What the predictions favor in a minibinder against a SnoaL-like protein

An arginine reaches out from a loop beside a patch of methionines and aromatic rings on our target, a SnoaL-like domain-containing protein from Rhodobacterales. The starting design is a 70-residue minibinder that faces this patch with three strands. All structures and binding outcomes here come from computation, and none has been measured.

Target: MTATDTFFSAWSKADDAARLAIIRDVVTDGCTYDDPRSQGILTGDAAIADYVGNFARMAVGASVVVVKTDLRGACERATIAFRMADGMEQTGKYFIDHDGDKITRMVGFVGTGADS

Starting binder: GKLYVAFRKDAFLALFRYKGKEYFLFYSDEEKTKKLKELVEKFKKASEEEKEKVAKEIAEFLKEVEKELQ

Predicted structure:
Amino acid sequence: MTATDTFFSAWSKADDAARLAIIRDVVTDGCTYDDPRSQGILTGDAAIADYVGNFARMAVGASVVVVKTDLRGACERATIAFRMADGMEQTGKYFIDHDGDKITRMVGFVGTGADS
Amino acid sequence: GKLYVAFRKDAFLALFRYKGKEYFLFYSDEEKTKKLKELVEKFKKASEEEKEKVAKEIAEFLKEVEKELQ
């Protein structure tokens, strides 16, 4: 599993300690996270894990998976499927910077990125 | 549009697809959570003729929440 696969697997972990352990293993100490819901830039495994928990604790039975990635150097563009237990699925696009085996920066967007 | 909601006390998770726009929000606020609960109940009770009007109200609400998160 890649660091990106591992990170998004944490979005289905309602247990706070398990979620933090997963995220801690794949992000750097100063890793930043930004998406339309995060209310600014989050820094560090604890802040990111707590934020992801807002989803993981409410979206019972959801499956959040990486469906496609593209790499150029240390920069990754990932397509993420947020699959809800009732069958609703929604897409996110993430731009992810790596340093070796760990993630240093994530910026997420809702949807596929297609124009209307 | 297709709508998924989950509620906690004074918090909600909403995923909504409406006219090509996708909303994915989780937000903690007493007033906003109460309002979304009311809109969801209105949507459930709406006739087929009225559902599009209520879906538009939900989309407008979520767009306002999205702007506040900026």

Substitutions are always in the binder, and each mutant is built on and compared with the running best, initially the starting design.

1. Here is the call for L3V/Y4V/L15I/E22R: predicted binding is sharply down. No reliable pose emerges. In the starting design, binder Tyr4 lies against target Met84 and Asp86, and binder Leu15 against target Met84, Met88 and Gln90. The shorter or stiffer beta-branched replacements may cover these methionines poorly, though the charge reversal at position 22 could also contribute.

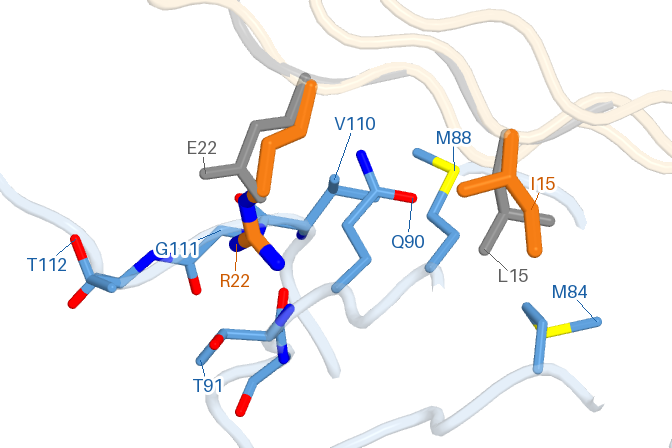
L15I/E22R on the earlier pose near target Met84, Met88 and Gln90, with old side chains gray, new ones orange and target residues blue. Dashes in these pictures mark polar contacts in a single prediction; only those that persist from model to model count as bonds in the text.

2. Mutant R8E/F16L/F24V/L69K is classed as strongly affinity-reducing in the prediction. It has no dependable pose. One suspect is the loss of binder Phe24, on the third strand, which contacts target Arg37, Phe55, Phe82 and Val110. Valine has much less surface to offer there.

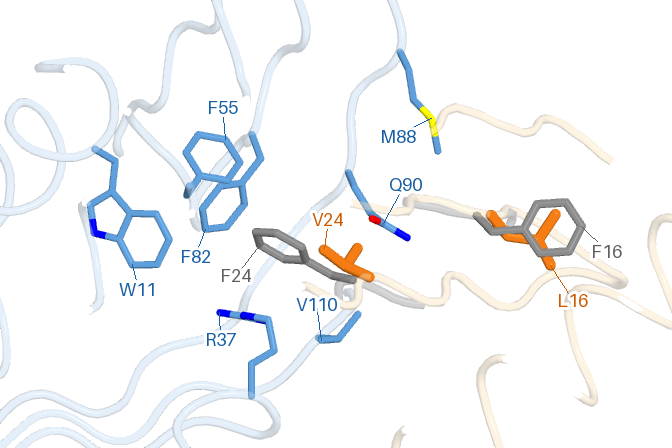
F24V/F16L on the earlier pose near target Arg37, Phe55, Phe82 and Gln90.

3. Looking at F26M/L69Q, the predicted binding verdict is favorable. On the third strand, binder Met26 keeps the phenylalanine's contacts with target Arg37, Tyr51, Asn54 and Phe55 and adds Met58, perhaps because a flexible chain fits this surface better. Binder Gln69 only grazes the target loop where leucine rested on Gln39, and binder Phe16 gains a backbone hydrogen bond to target Gln90. The pair becomes the running best.

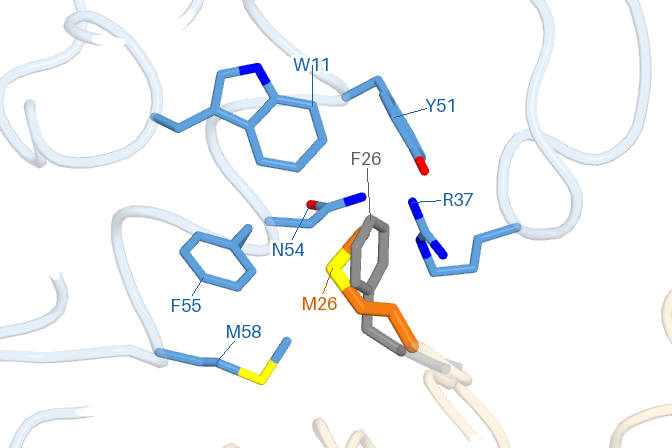
F26M beside target Arg37, Tyr51, Asn54, Phe55 and Met58.

4. Upon F16I/G20S, the complex is predicted to form far less readily. Neither new residue holds a steady target contact, and the backbone hydrogen bonds from binder positions 16 and 23 to target Gln90 both disappear. Since those bonds involve the main chain, the substitutions may act by shifting the strands or the loop between them.

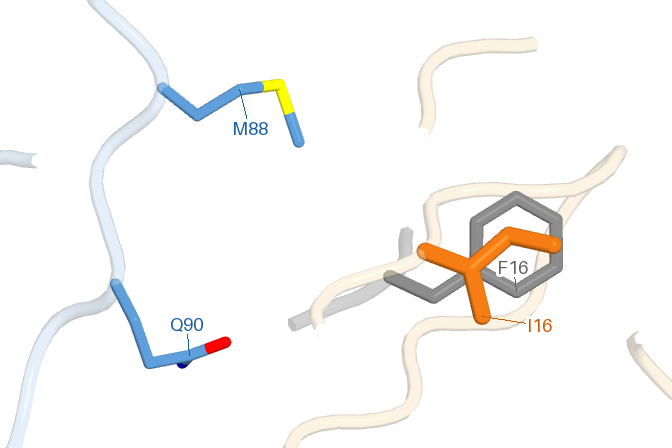
F16I near target Met88 and Gln90.

5. The call for G1S/K2R is that predicted binding is up. Binder Lys2 was by now only brushing target Met88, whereas Arg2 rests against it and hydrogen-bonds to the backbone of target Asp86. Arginine's reach and broad guanidinium group plausibly suit this loop, while binder Ser1 makes no lasting contact. Both substitutions carry forward.

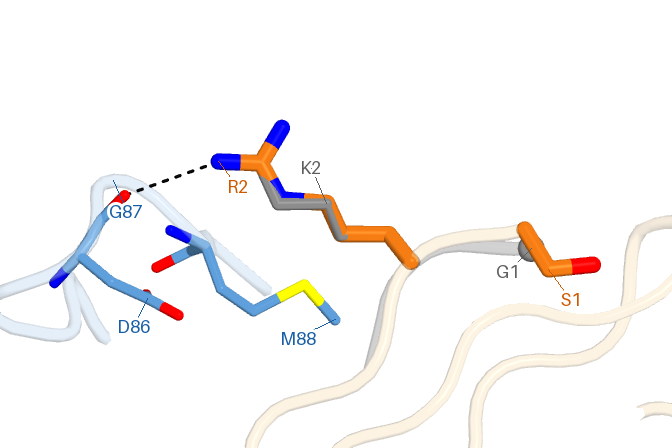
K2R/G1S near target Asp86, Gly87 and Met88.

6. For mutant L3E/L13K, the predicted classification is strongly affinity-reducing. The binder finds no convincing placement. Its Leu13, on the second strand, had been nestled against target Phe55, Met58 and Ala59, where burying a lysine should be costly. Binder Leu3 hardly meets the target, but a charge there could disturb the fold.

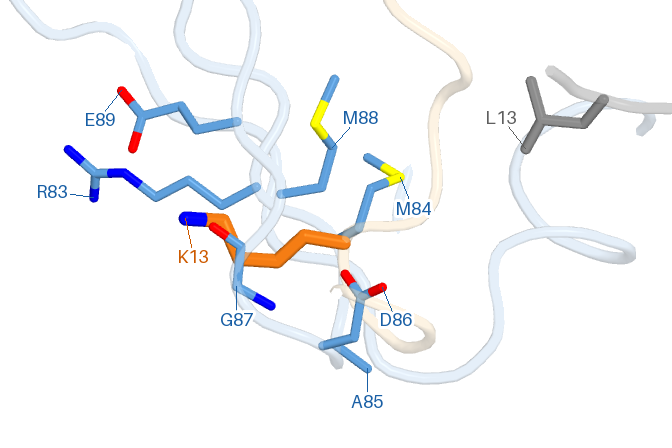
L13K on the earlier pose, with target residues Arg83 through Glu89 drawn.

7. With F12W/L13Y/L15D/F16A, the modelled binding verdict is unfavorable. The binder adopts a different pose, with its Tyr13 against target Cys75 and Phe95 and its Asp15 against target Phe95 and Phe109. Tyr13 also makes new hydrogen bonds, including one to target Asp97, but these apparently cannot replace the nonpolar packing of the two leucines.

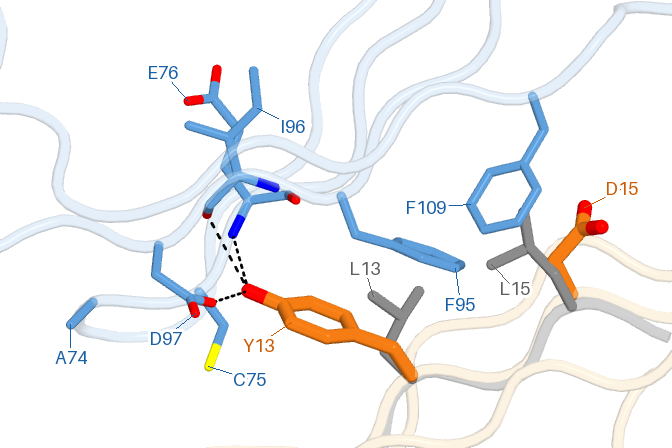
L13Y/L15D near target Cys75, Phe95, Asp97 and Phe109, with the earlier binder overlaid on the mutant's pose.

8. Upon A6E/R8Q/F24I/L25I, the modelled complex forms much less readily. The pose shifts, and binder Ile24 lies against target Met84, Met88, Glu89 and Gln90, away from the Phe55 and Phe82 that the ring touched. Binder Tyr4 loses target Met84 and Asp86. A new hydrogen bond from binder Gln8 to target Arg57 does not rescue things, and the missing ring may be what lets the sheet slide.

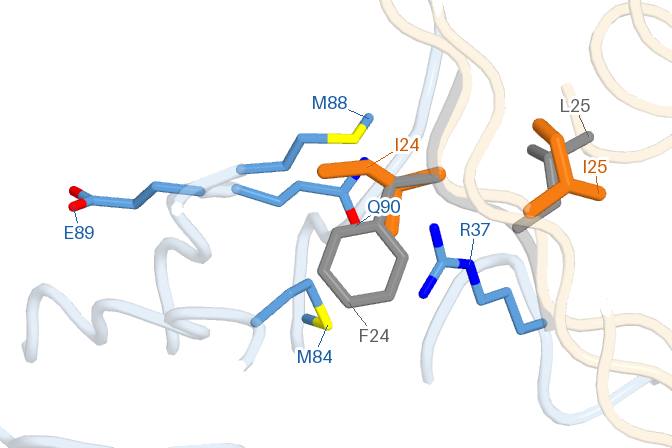
F24I/L25I near target Arg37, Met84, Met88 and Gln90, with the earlier binder overlaid on the mutant's pose.

9. Here is the call for R8Y/F16H/R17I/Y23E: expected binding is far down. The pose is too uncertain to read. Binder Phe16 and Tyr23 had made backbone hydrogen bonds to target Gln90, and binder Arg17 bonded to the backbone of target Glu89. Replacing both aromatics with polar residues may unsettle the strands that present those bonds.

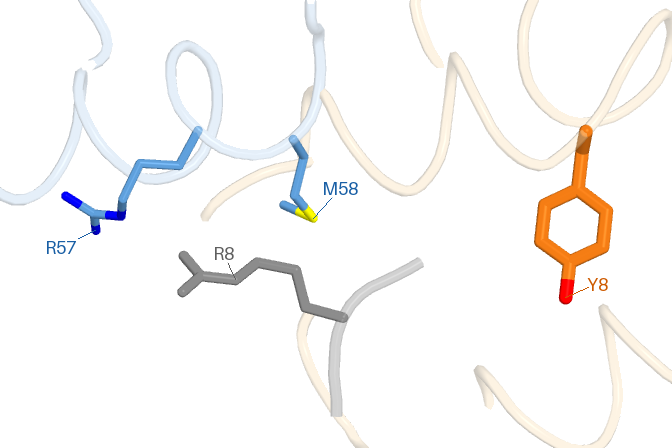
R8Y on the earlier pose near target Arg57 and Met58.

10. Mutant Y4F/A6G is classed as affinity-reducing in the model. Without the hydroxyl, binder Phe4 keeps target Met84 and picks up Ala59 but leaves Asp86 and Met88. Binder Gly6 scarcely reaches target Met58, which alanine packed against, and binder Tyr23 loses its backbone bond to target Gln90. Either small deletion could loosen the first strand's fit.

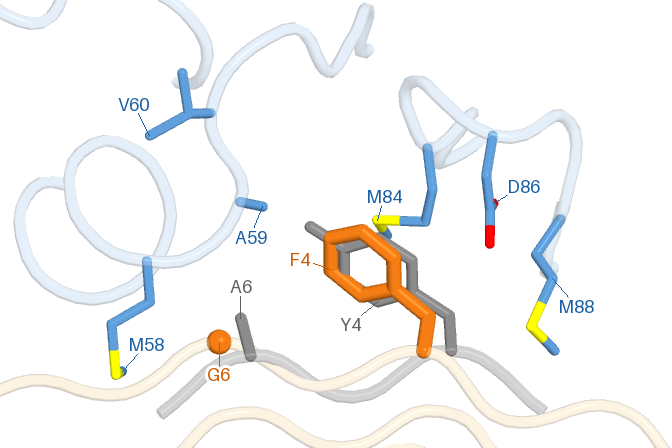
Y4F/A6G near target Met58, Ala59, Met84, Asp86 and Met88.

11. Looking at L15K/F16E, the predicted verdict is strongly unfavorable. No trustworthy pose remains. Binder Leu15 had covered target Met84, Met88 and Gln90, beside the backbone bond from binder Phe16. Two charges in this hydrophobic stretch probably harm the packing, the fold or both.

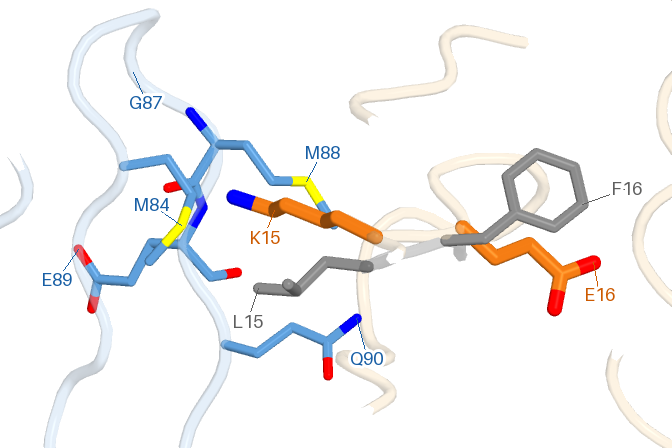
L15K/F16E on the earlier pose near target Met84, Met88 and Gln90.

12. Upon L3M/F24D/M26F/Q69E, the complex is expected to form far less readily. Its geometry is unresolved. Binder Phe26 was tolerated in the starting design, so suspicion falls more on Asp24. Although target Arg37 is nearby, a small carboxylate seems a poor substitute for a ring against target Phe55 and Phe82.

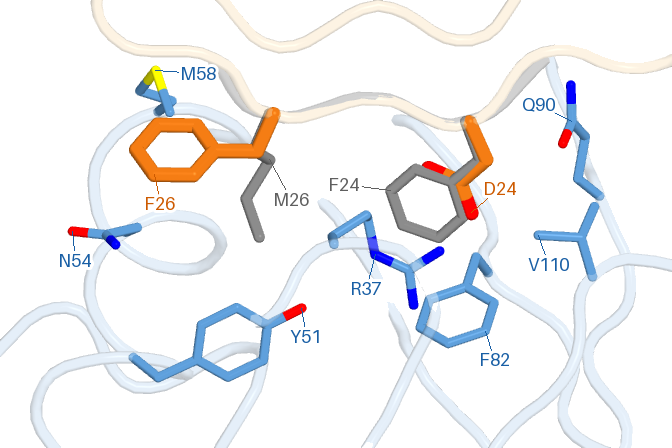
M26F/F24D on the earlier pose near target Arg37, Tyr51, Asn54 and Phe82.

13. The call for R2L/F24K is a steep drop in predicted binding. The model cannot place the binder with confidence. Leucine at binder position 2 cannot make arginine's side-chain hydrogen bond to target Asp86. Binder Lys24 would bring a positive charge next to target Arg37 while giving up the aromatic packing.

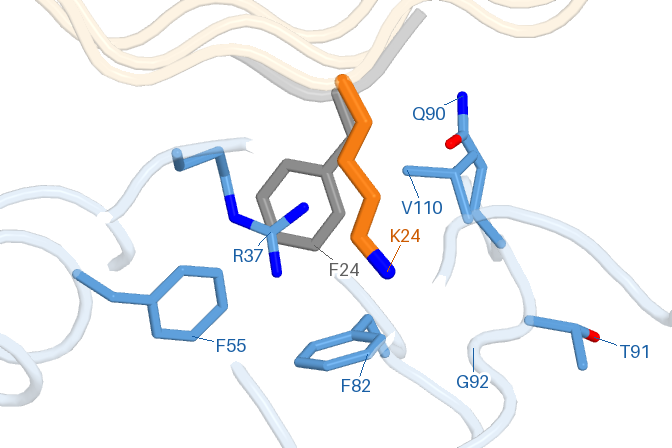
F24K on the earlier pose near target Arg37, Phe55 and Phe82.

14. For mutant Y4K/R8Y/L13G/R17F, the computed classification is strongly affinity-reducing. There is no firm pose to inspect. The substitutions remove binder Tyr4 from target Met84 and Met88, and binder Leu13 from target Phe55 and Met58. Stripping both nonpolar patches is a likely cause, and glycine also tends to weaken a strand.

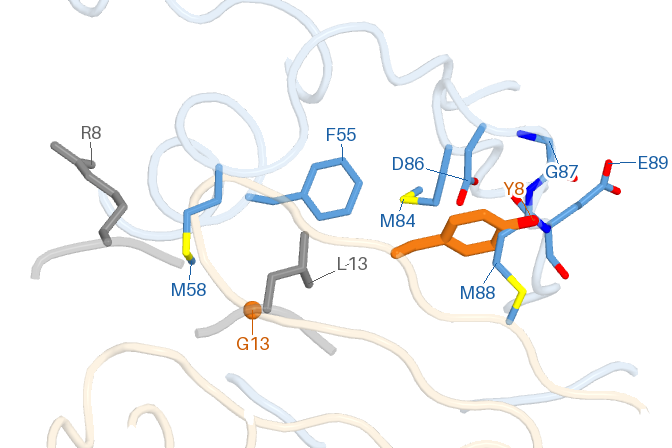
R8Y/L13G on the earlier pose, with target Phe55, Met58, Met84 and Met88 drawn.

15. With R2K/F12L, the predicted binding verdict is heavily unfavorable. No credible pose appears, which the contacts do not fully explain. Binder Arg2 and its bond to target Asp86 are gone, but earlier designs docked with lysine there. Binder Phe12 only skims target Met58, so it may matter more to the binder's own structure.

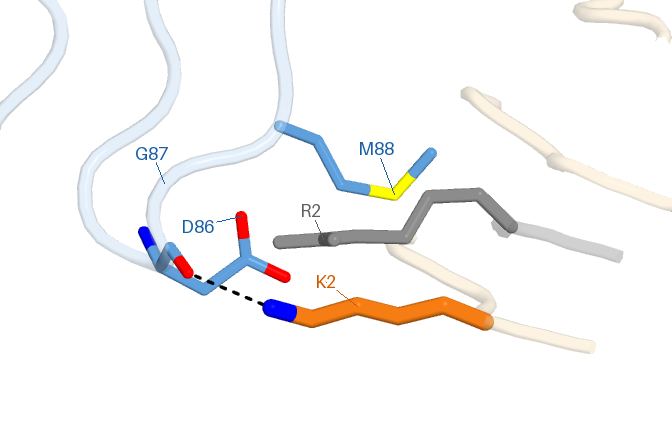
R2K near target Asp86, Gly87 and Met88.

16. Upon R8D/R17E/L25V/F43Y, the complex is predicted to form more readily. Binder Asp8 still touches target Met58 and removes the like-charge pairing with target Arg57. Binder Glu17 gives up arginine's hydrogen bond to target Glu89, Val25 and Tyr43 make little or no contact, and binder Gln69 gains a hydrogen bond to the backbone of target Pro36. Reduced repulsion may help, but it is not isolated, and Glu8 and Gln8 both appeared in much poorer mutants. All four substitutions join the running best.

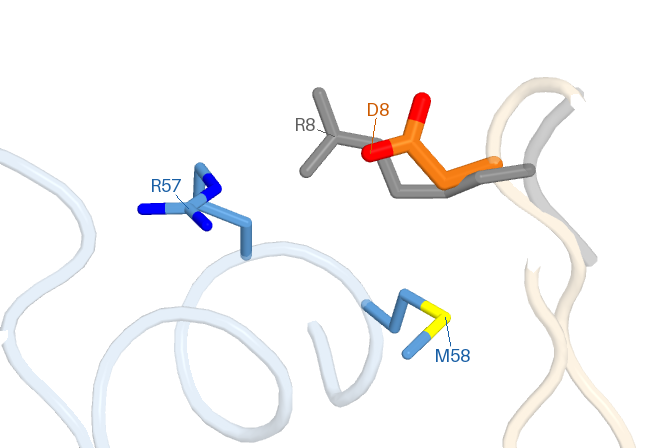
R8D near target Arg57 and Met58.

17. Here is the call for A46G/E48P: predicted binding is flat. Binder position 46 is in a loop and position 48 in the second helix, and neither engages the target before or after. The running best stays unchanged.

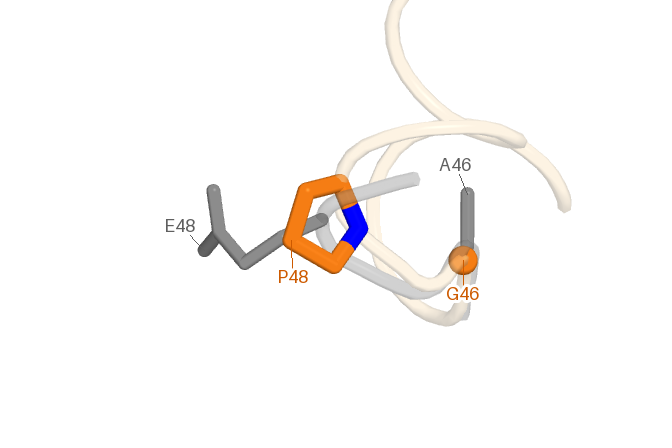
A46G/E48P, with no target residue close enough to be drawn.

The best design overall is mutant 16, which carries G1S/K2R/R8D/R17E/L25V/F26M/F43Y/L69Q. It has a confidently modelled interface and is predicted to bind far better than the start.

Final binder: SRLYVAFDKDAFLALFEYKGKEYFVMYSDEEKTKKLKELVEKYKKASEEEKEKVAKEIAEFLKEVEKEQQ

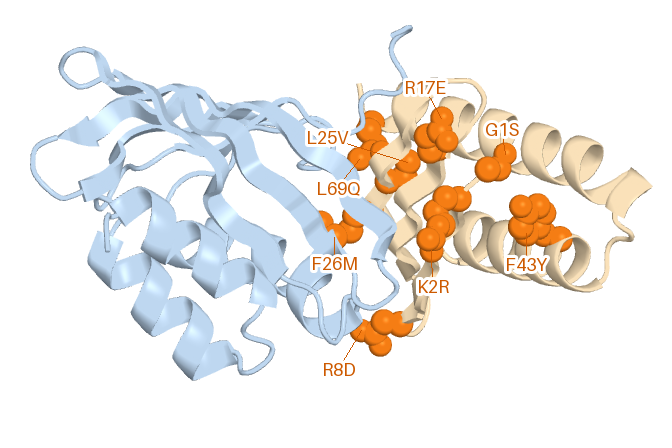
The whole final complex, with the target pale blue, the binder pale orange and side chains that differ from the start as orange spheres.

For this target, the predictions favor a nonpolar sheet face with polar contacts around its rim, although the grouped substitutions make each position's role an inference. The center wants an aromatic ring at binder position 24 against target Arg37, Phe55 and Phe82, and a flexible methionine at 26 against target Tyr51, Asn54, Phe55 and Met58. Binder Leu13 and Ala6 help cover target Met58, while binder Leu15 and Tyr4 cover target Met84 and Met88.

At the rim, the models favor binder Arg2, which ends up with a salt bridge to target Asp86, and binder Gln69 bonded to the backbone of target Pro36. They also favor keeping the backbone bond from binder Tyr23 to target Gln90, and aspartate over arginine at binder position 8, near target Arg57. Avoid charges at binder positions 13, 15 and 24, and smaller side chains at 4, 13 and 24. Be wary of replacing binder Phe12 or Phe16 as well: they touch the target only lightly, yet every mutant that changes either is predicted to bind worse.